The target is the RRM domain of RNA-binding protein 44 from Danio rerio.

Target sequence: SLLCITCLPGNITEHEVLLWFEKYNPTNVCISAFSNNTRAAIVYLKSYIDAKAAVEDLNGRSLQGHAVQVVHLSG

Starting nanobody (VHH), numbered sequentially along the chain: EVQLQASGGGLVQPGGSLRLSCAASGITLSDYILSWYRQAPGKQREVVATIYLHDFILYQDSVEGRFTISRDMAKNTVYLQMNSLKPEDTAVYFCNALKIGDEKEDYWGQGTQVTVSS

The predicted pose of the binder on its target:
Amino acid sequence: SLLCITCLPGNITEHEVLLWFEKYNPTNVCISAFSNNTRAAIVYLKSYIDAKAAVEDLNGRSLQGHAVQVVHLSG
Amino acid sequence: EVQLQASGGGLVQPGGSLRLSCAASGITLSDYILSWYRQAPGKQREVVATIYLHDFILYQDSVEGRFTISRDMAKNTVYLQMNSLKPEDTAVYFCNALKIGDEKEDYWGQGTQVTVSS
């Protein structure tokens, strides 16, 4: 399962994103889009159940003062 | 060998249109997250549009409504249709293909210059 996280701070790192999702057992993370002011990241999770739980928990939450969006890229 | 070949740039007047193409060889684009980036002189490279798996699409605020990203699986090509062009759209445009799972693949094309000037 892949999650797309948008509206992240422009200086966010892959490690910080990984820590934010650690409860849901992510296995890989990368910054998938970047600009001066914001970033998007992709989080890879093996468990579909964990991915759904992460979206329900984290979508719309604030990270470093930014309201982030979490979207499940499901097939 | 993986190659992404970007083309379609040029000189255009404000309000004009261009269509950028990025043809891929060595990979099948259906498995990849596809993006167009641009870099203006003296600025950092920035995302313009991304098409994710299952056709979830995001645009930079400054281009939404004017630019359209699309892909053609039969031609293994991703496109950027740019309408209502403005001088601030002047940049070198790059295509990117990203696949993530247990391993990460990240490929970049050569840039194509877009110049919007009267």
């Amino acid at each position: 399962s892949l999650l797309c996280i948008t509206c992240l701070p422009g200086n966010i790192t892959e490690h910080e994103v990984l820590l934010w999702f650690e409860k849901y057992n992510p296995t890989n993370v990368c910054i998938s889009a970047f600009s001066n002011n914001t970033r998007a990241a992709i989080v890879y999770l093996k468990s579909y159940i964990d991915a759904k739980a992460a979206v329900e928990d984290l979508n719309g939450r604030s990270l470093q003062g930014h309201a982030v969006q979490v979207v499940h890229l499901s097939g | 060998e993986v190659q992404l070949q970007a083309s379609g740039g040029g000189l255009v007047q404000p309000g004009g249109s261009l269509r950028l193409s990025c043809a891929a060889s060595g990979i099948t684009l259906s498995d990849y997250i596809l993006s167009w980036y641009r870099q203006a002189p003296g600025k950092q490279r920035e995302v313009v549009a991304t098409i994710y798996l299952h056709d979830f699409i995001l645009y930079q605020d400054s281009v939404e409504g004017r630019f359209t990203i699309s892909r053609d699986m039969a031609k293994n090509t991703v496109y950027l249709q740019m309408n209502s062009l403005k001088p601030e759209d002047t940049a070198v445009y790059f295509c990117n293909a990203l696949k993530i799972g247990d391993e990460k693949e990240d490929y970049w094309g050569q840039g194509t210059q877009v110049t919007v000037s009267s």

All structures and binding effects described here are computed, not measured, and may be mistaken.

The first design combines I33A in CDR1 with I100G in CDR3 and is a much poorer predicted binder than the starting nanobody, which remains the template. In the template, I33 packs against target I42, while I100 lies against target L2, N28 and V29. The variant cannot be placed reliably on the target. Both substitutions remove hydrophobic bulk and probably leave gaps, but their effects cannot be separated.

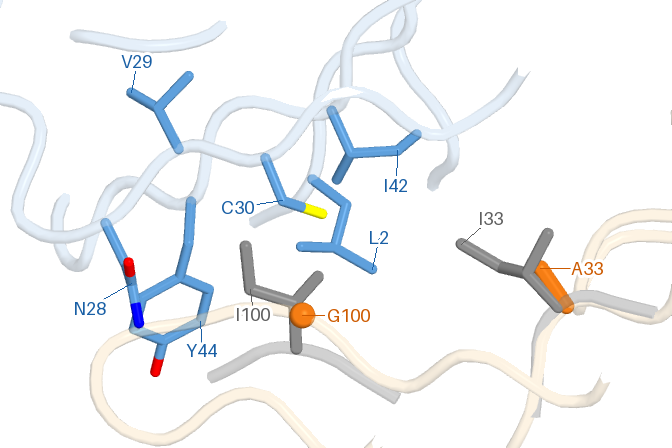
I100G and I33A overlaid on the template pose near target L2, N28, V29 and I42, with old side chains gray, new ones orange and target residues blue. Each close-up shows one of several predicted models, with close polar atoms joined by dashes; the text follows the consensus of the predictions, so the two can differ.

S35L in CDR1, together with E103T in CDR3, gives a much poorer predicted binder. Binder S35 has no consistent contact with the target, and E103 only grazes target N28, so lost contacts do not explain why the variant has no well-defined binding mode. The larger leucine may crowd its surroundings.

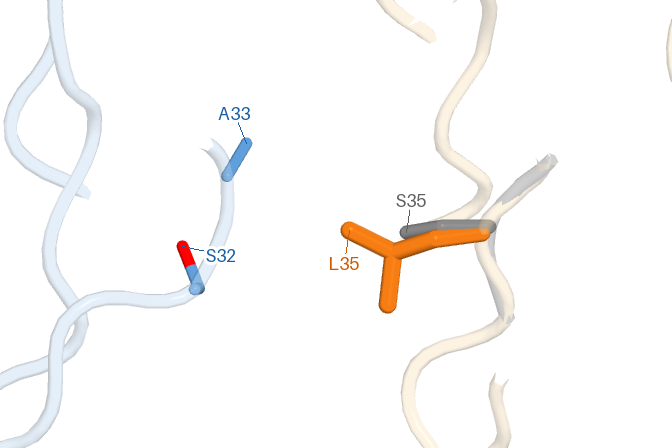
S35L overlaid on the template pose, beside target S32 and A33.

With Y52F in CDR2 and D102N in CDR3, the nanobody is a far poorer predicted binder. Y52 rests on target C4, I42 and L73, and D102 forms a salt bridge with target K46. The substitutions preserve approximate shape but remove a hydroxyl and a negative charge, and the modelled complex becomes uncertain. Either loss could contribute.

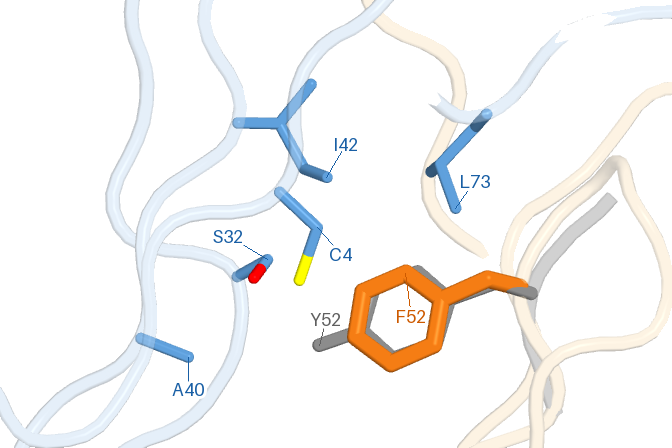
Y52F overlaid on the template pose, with target C4, I42 and L73 nearby.

I100N on its own makes a much poorer predicted binder. The isoleucine's packing against target L2, N28 and V29 gives way to no dependable arrangement of the two proteins. Asparagine is similar in size but polar, which suggests that this site needs a hydrocarbon side chain and compensates poorly for burying an amide.

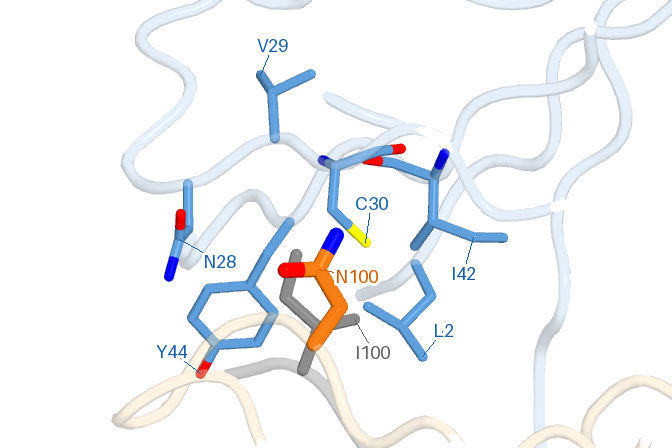
I100N overlaid on the template pose, facing target L2, N28 and V29.

The design carrying Y52I and F56L, both in CDR2, is a far poorer predicted binder. Y52 and F56 together cover target C4 and L73, with Y52 also reaching target I42. With both rings replaced, the model finds no convincing placement. Hydrophobicity alone seems insufficient here, perhaps because the smaller, branched side chains cover less of the target's sheet.

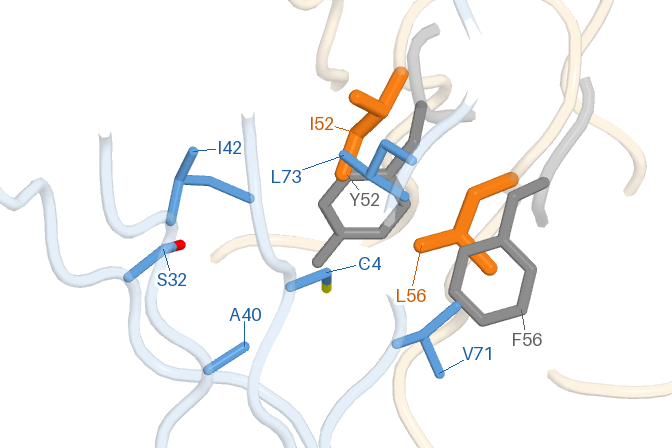
Y52I and F56L near target C4, I42 and L73.

Pairing L58F in CDR2 with G101M in CDR3 yields a much poorer predicted binder. L58 only brushes target C4 and T6, whereas the backbone of G101 hydrogen-bonds to target N28. The variant's position on the target is unresolved. Both new side chains are larger, so crowding is plausible, but it cannot be assigned to either site.

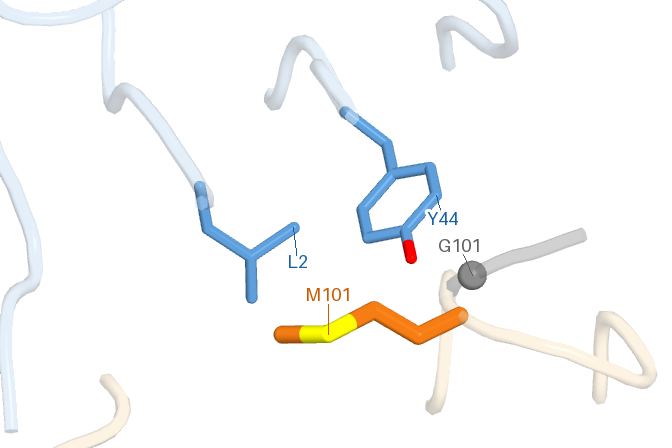
G101M overlaid on the template pose, near target L2 and Y44.

H54K in CDR2, combined with G101T in CDR3, produces a much better predicted binder, which becomes the template. H54 hydrogen-bonds to the backbone of target S74 and touches S74 and G75; K54 instead lies against target L73. T101 keeps the backbone hydrogen bond to target N28 and adds packing on target Y44. Elsewhere, F56 gains contact with target T6, and I100 loses contact with target V29. A short side chain resting on the tyrosine ring is a plausible source of the gain, although neither substitution is tested alone.

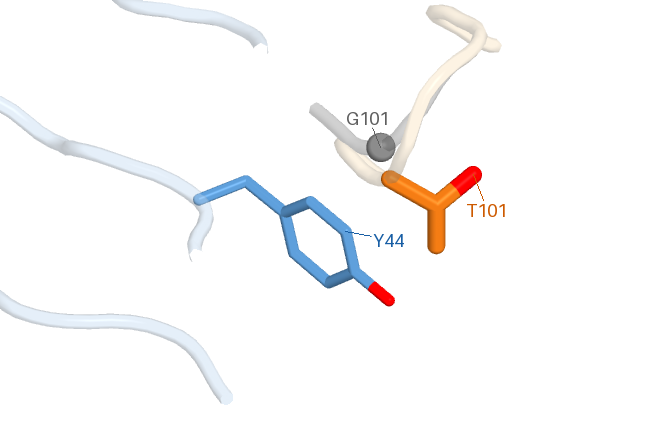
G101T beside target Y44.

Introducing D102G and E103R into CDR3 results in a much poorer predicted binder. In the new template, D102 hydrogen-bonds to target T27 and both packs and pairs its charge with target K46. G102 only skims target N28 and Y44, and R103 loses the glancing contact that E103 makes with N28. The backbone bond from T101 to target N28 also disappears. Removing two acids and adding an arginine near a target lysine probably weakens the loop's attachment, and glycine may loosen it further.

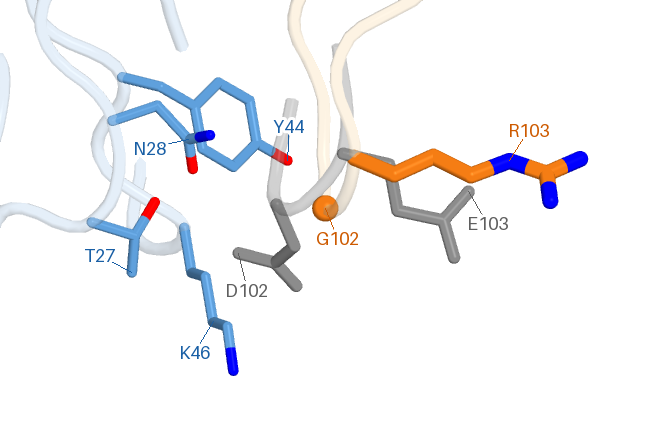
D102G and E103R near target T27, N28, Y44 and K46.

A far poorer predicted binder also results from Y52R with I100V. The template sets Y52 on target C4, I42 and L73 and I100 on target N28 and I42, but the variant has no trustworthy modelled complex. Arginine brings charge to a nonpolar patch and valine shortens a packing side chain, so either could be responsible.

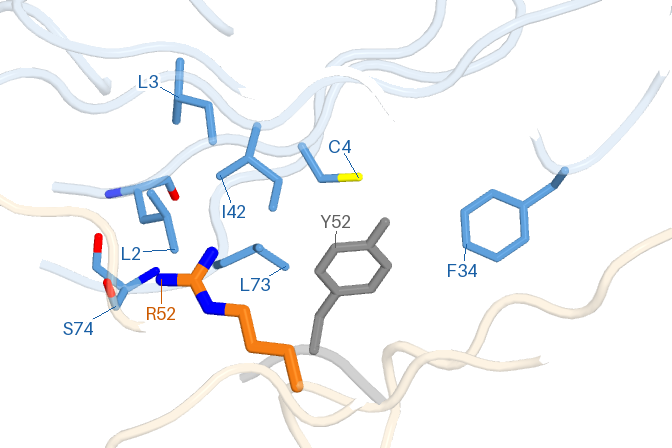
Y52R overlaid on the template pose, near target C4, I42 and L73.

K54M is neither a better nor a poorer predicted binder to any clear degree, and the template keeps its lysine. Contact moves from target L73 with K54 to target S74 with M54, while I100 regains target V29. The positive charge therefore appears dispensable. This hints that T101 matters more to the earlier gain, although lysine and methionine might both suit the site better than histidine.

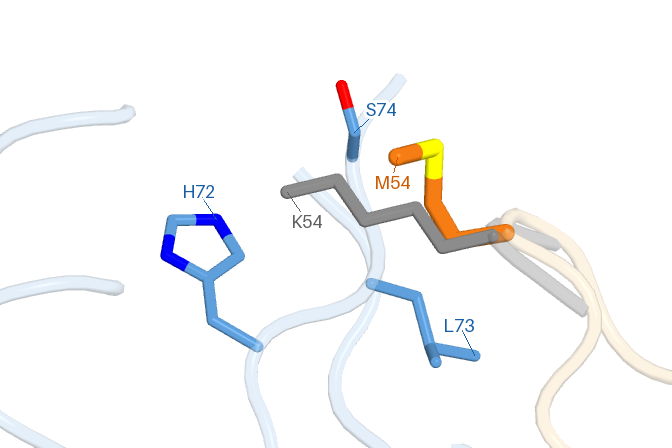
K54M alongside target H72, L73 and S74.

The single CDR3 substitution K104P gives a much poorer predicted binder. K104 makes only marginal contact with target N28, yet the proline variant cannot be positioned with confidence. Proline restricts the backbone and lacks an amide hydrogen, so it may distort the loop that presents binder residues 100 to 102.

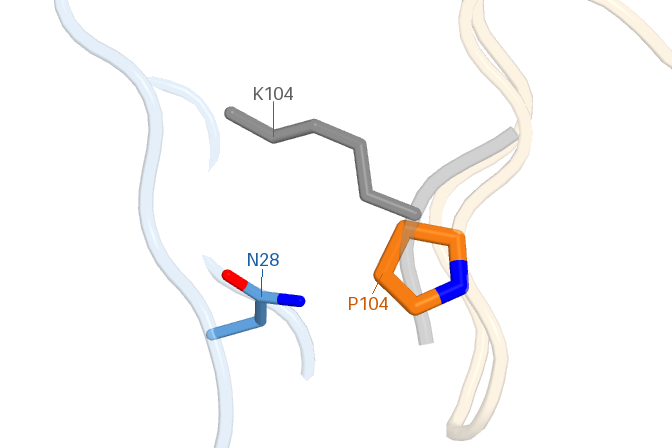
K104P overlaid on the template pose, near target N28.

When I33L and F56L are made together, the design is a far poorer predicted binder. L33 still meets target I42, and L56 retains target C4 and L73 but no longer reaches T6. Binder Y52 leaves target C4 and I42 for L2, K54 loses target L73, and L98 gains packing on target C30. These modest substitutions seem to rearrange the central hydrophobic contacts, though their individual shares are unknown.

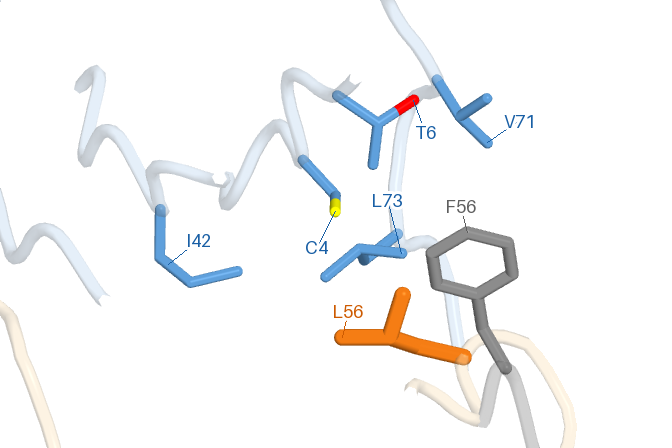
F56L near target C4, T6 and L73.

D102N, now made alone, is a poorer predicted binder than the template. N102 preserves the hydrogen bond to target T27 and the packing against target K46, but cannot form the salt bridge. Because shape and the other contacts are retained, this comparison points to the negative charge itself as useful.

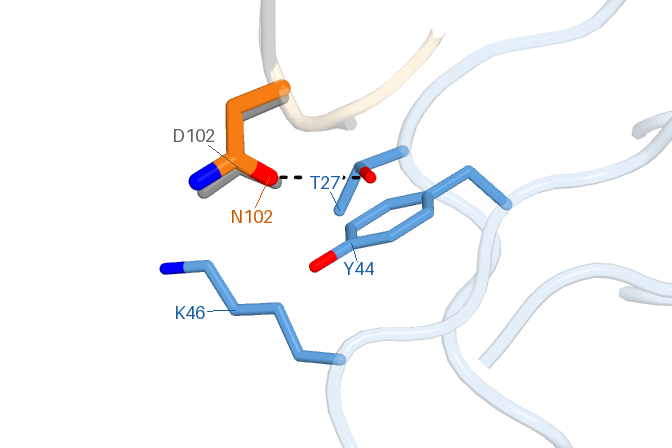
D102N beside target T27, Y44 and K46.

Combining T50D in CDR2 with I100V makes a much poorer predicted binder. T50 packs against target F34 and I100 against target N28 and I42; the variant settles into no reliable orientation. A carboxylate next to a phenyl ring is probably unfavorable. Valine at binder position 100 is again accompanied by another substitution, so its own cost remains uncertain.

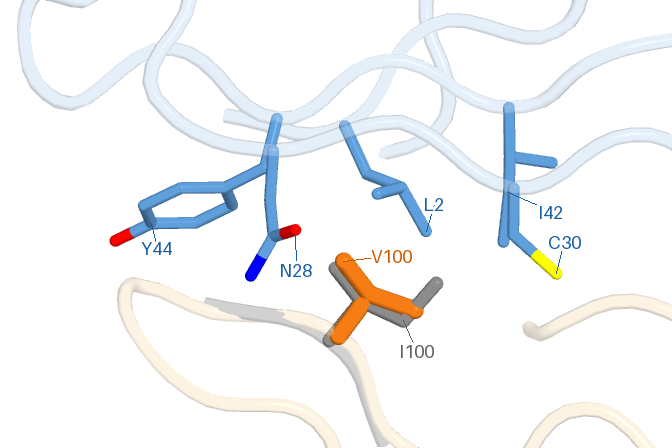
I100V near target L2, N28 and I42.

The design with L58P and T101G is a far poorer predicted binder. In this template L58 packs on target F34, and T101 engages target N28 and Y44. The variant's contacts cannot be assigned reliably. Returning to glycine removes the side chain that meets Y44, while proline may disturb the strand following the CDR2 turn.

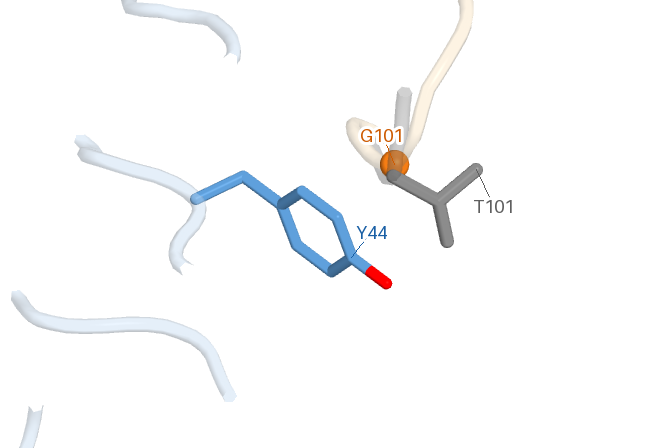
T101G next to target Y44.

L98S in CDR3 gives a poorer predicted binder. L98 touches target C30 only lightly, and S98 makes no persistent target contact. Binder F56 also loses target T6, while L53 gains packing on target L2. The direct loss is small, so leucine may help mainly by supporting neighboring interface residues.

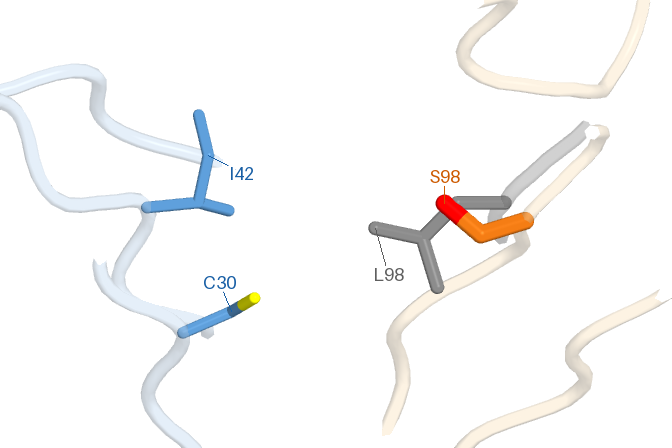
L98S near target C30 and I42.

With I100L and D102E in CDR3, the design is a better predicted binder and replaces the template. I100 contacts target N28 and I42, whereas L100 also reaches L2 and V29. E102 gives up the hydrogen bond to target T27 but keeps the packing and salt bridge with K46, adding contact with Y44 and a backbone hydrogen bond to N28. Both substitutions conserve chemistry while changing reach, which probably improves the fit, but neither can be credited separately.

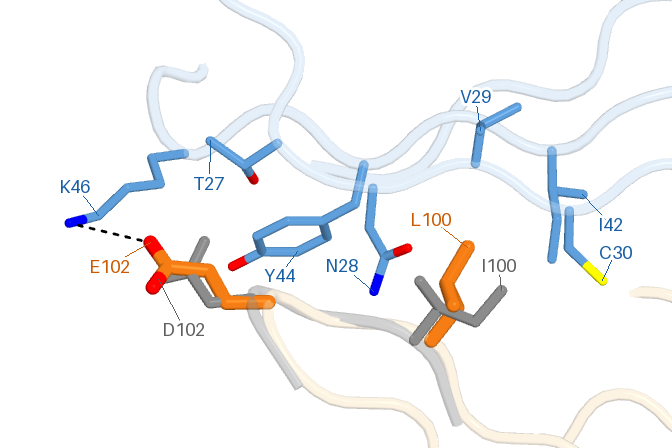
I100L and D102E among target N28, V29, I42, Y44 and K46.

Adding L53H in CDR2 yields a better predicted binder, and this substitution is also carried forward. L53 sits only loosely near target L2, L73 and S74, whereas H53 packs against L73 and S74. Binder K54 also gains a hydrogen bond to the backbone of target H72. The flat, polar ring may suit this mixed surface and help position its neighbor.

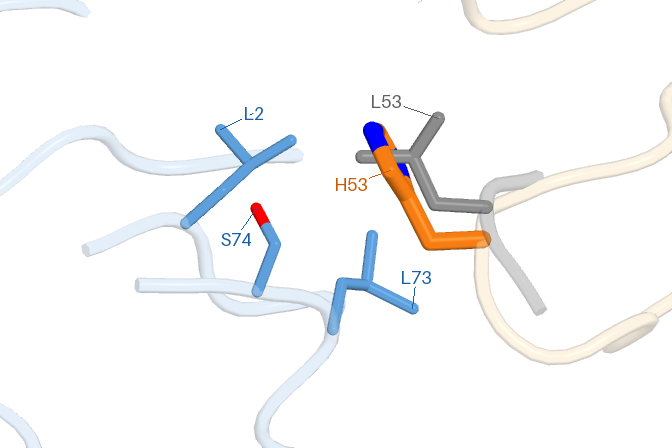
L53H near target L2, L73 and S74.

The best design overall carries L53H, H54K, I100L, G101T and D102E. It is a much better predicted binder than the starting nanobody, and its interface is modelled with confidence.

Final sequence: EVQLQASGGGLVQPGGSLRLSCAASGITLSDYILSWYRQAPGKQREVVATIYHKDFILYQDSVEGRFTISRDMAKNTVYLQMNSLKPEDTAVYFCNALKLTEEKEDYWGQGTQVTVSS

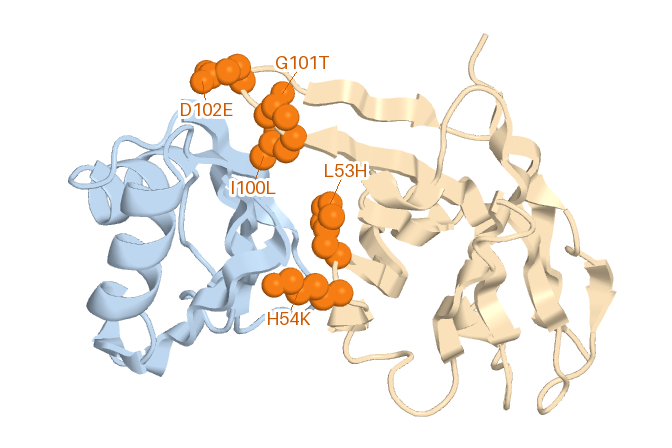
The whole final complex, with the target pale blue, the binder pale orange and side chains that differ from the start shown as orange spheres.

The predictions favor a binder that covers the target's sheet with hydrophobic side chains. Aromatic Y52 and F56 span target C4, T6, I42 and L73, with binder I33 also on I42, although these positions are varied only in pairs of substitutions. Binder position 100 favors leucine or isoleucine against target L2, N28, V29 and I42, and L98 appears to provide support. Binder V47, T50 and L58 surround target F34, and framework D61 forms a backbone hydrogen bond with it.

Around this core, the predictions favor an acid at binder position 102 for target K46, threonine at 101 against target Y44, and a CDR3 backbone able to hydrogen-bond to target N28. Histidine is preferred to leucine at binder position 53, beside target L73 and S74, while position 54 accepts lysine or methionine. The clearest changes to avoid are small or polar replacements for the hydrophobic residues at 98 and 100, loss of the charge at 102, and proline at 104. The paired substitutions also argue, less directly, against removing the CDR2 aromatic rings or placing charges on the nonpolar patches.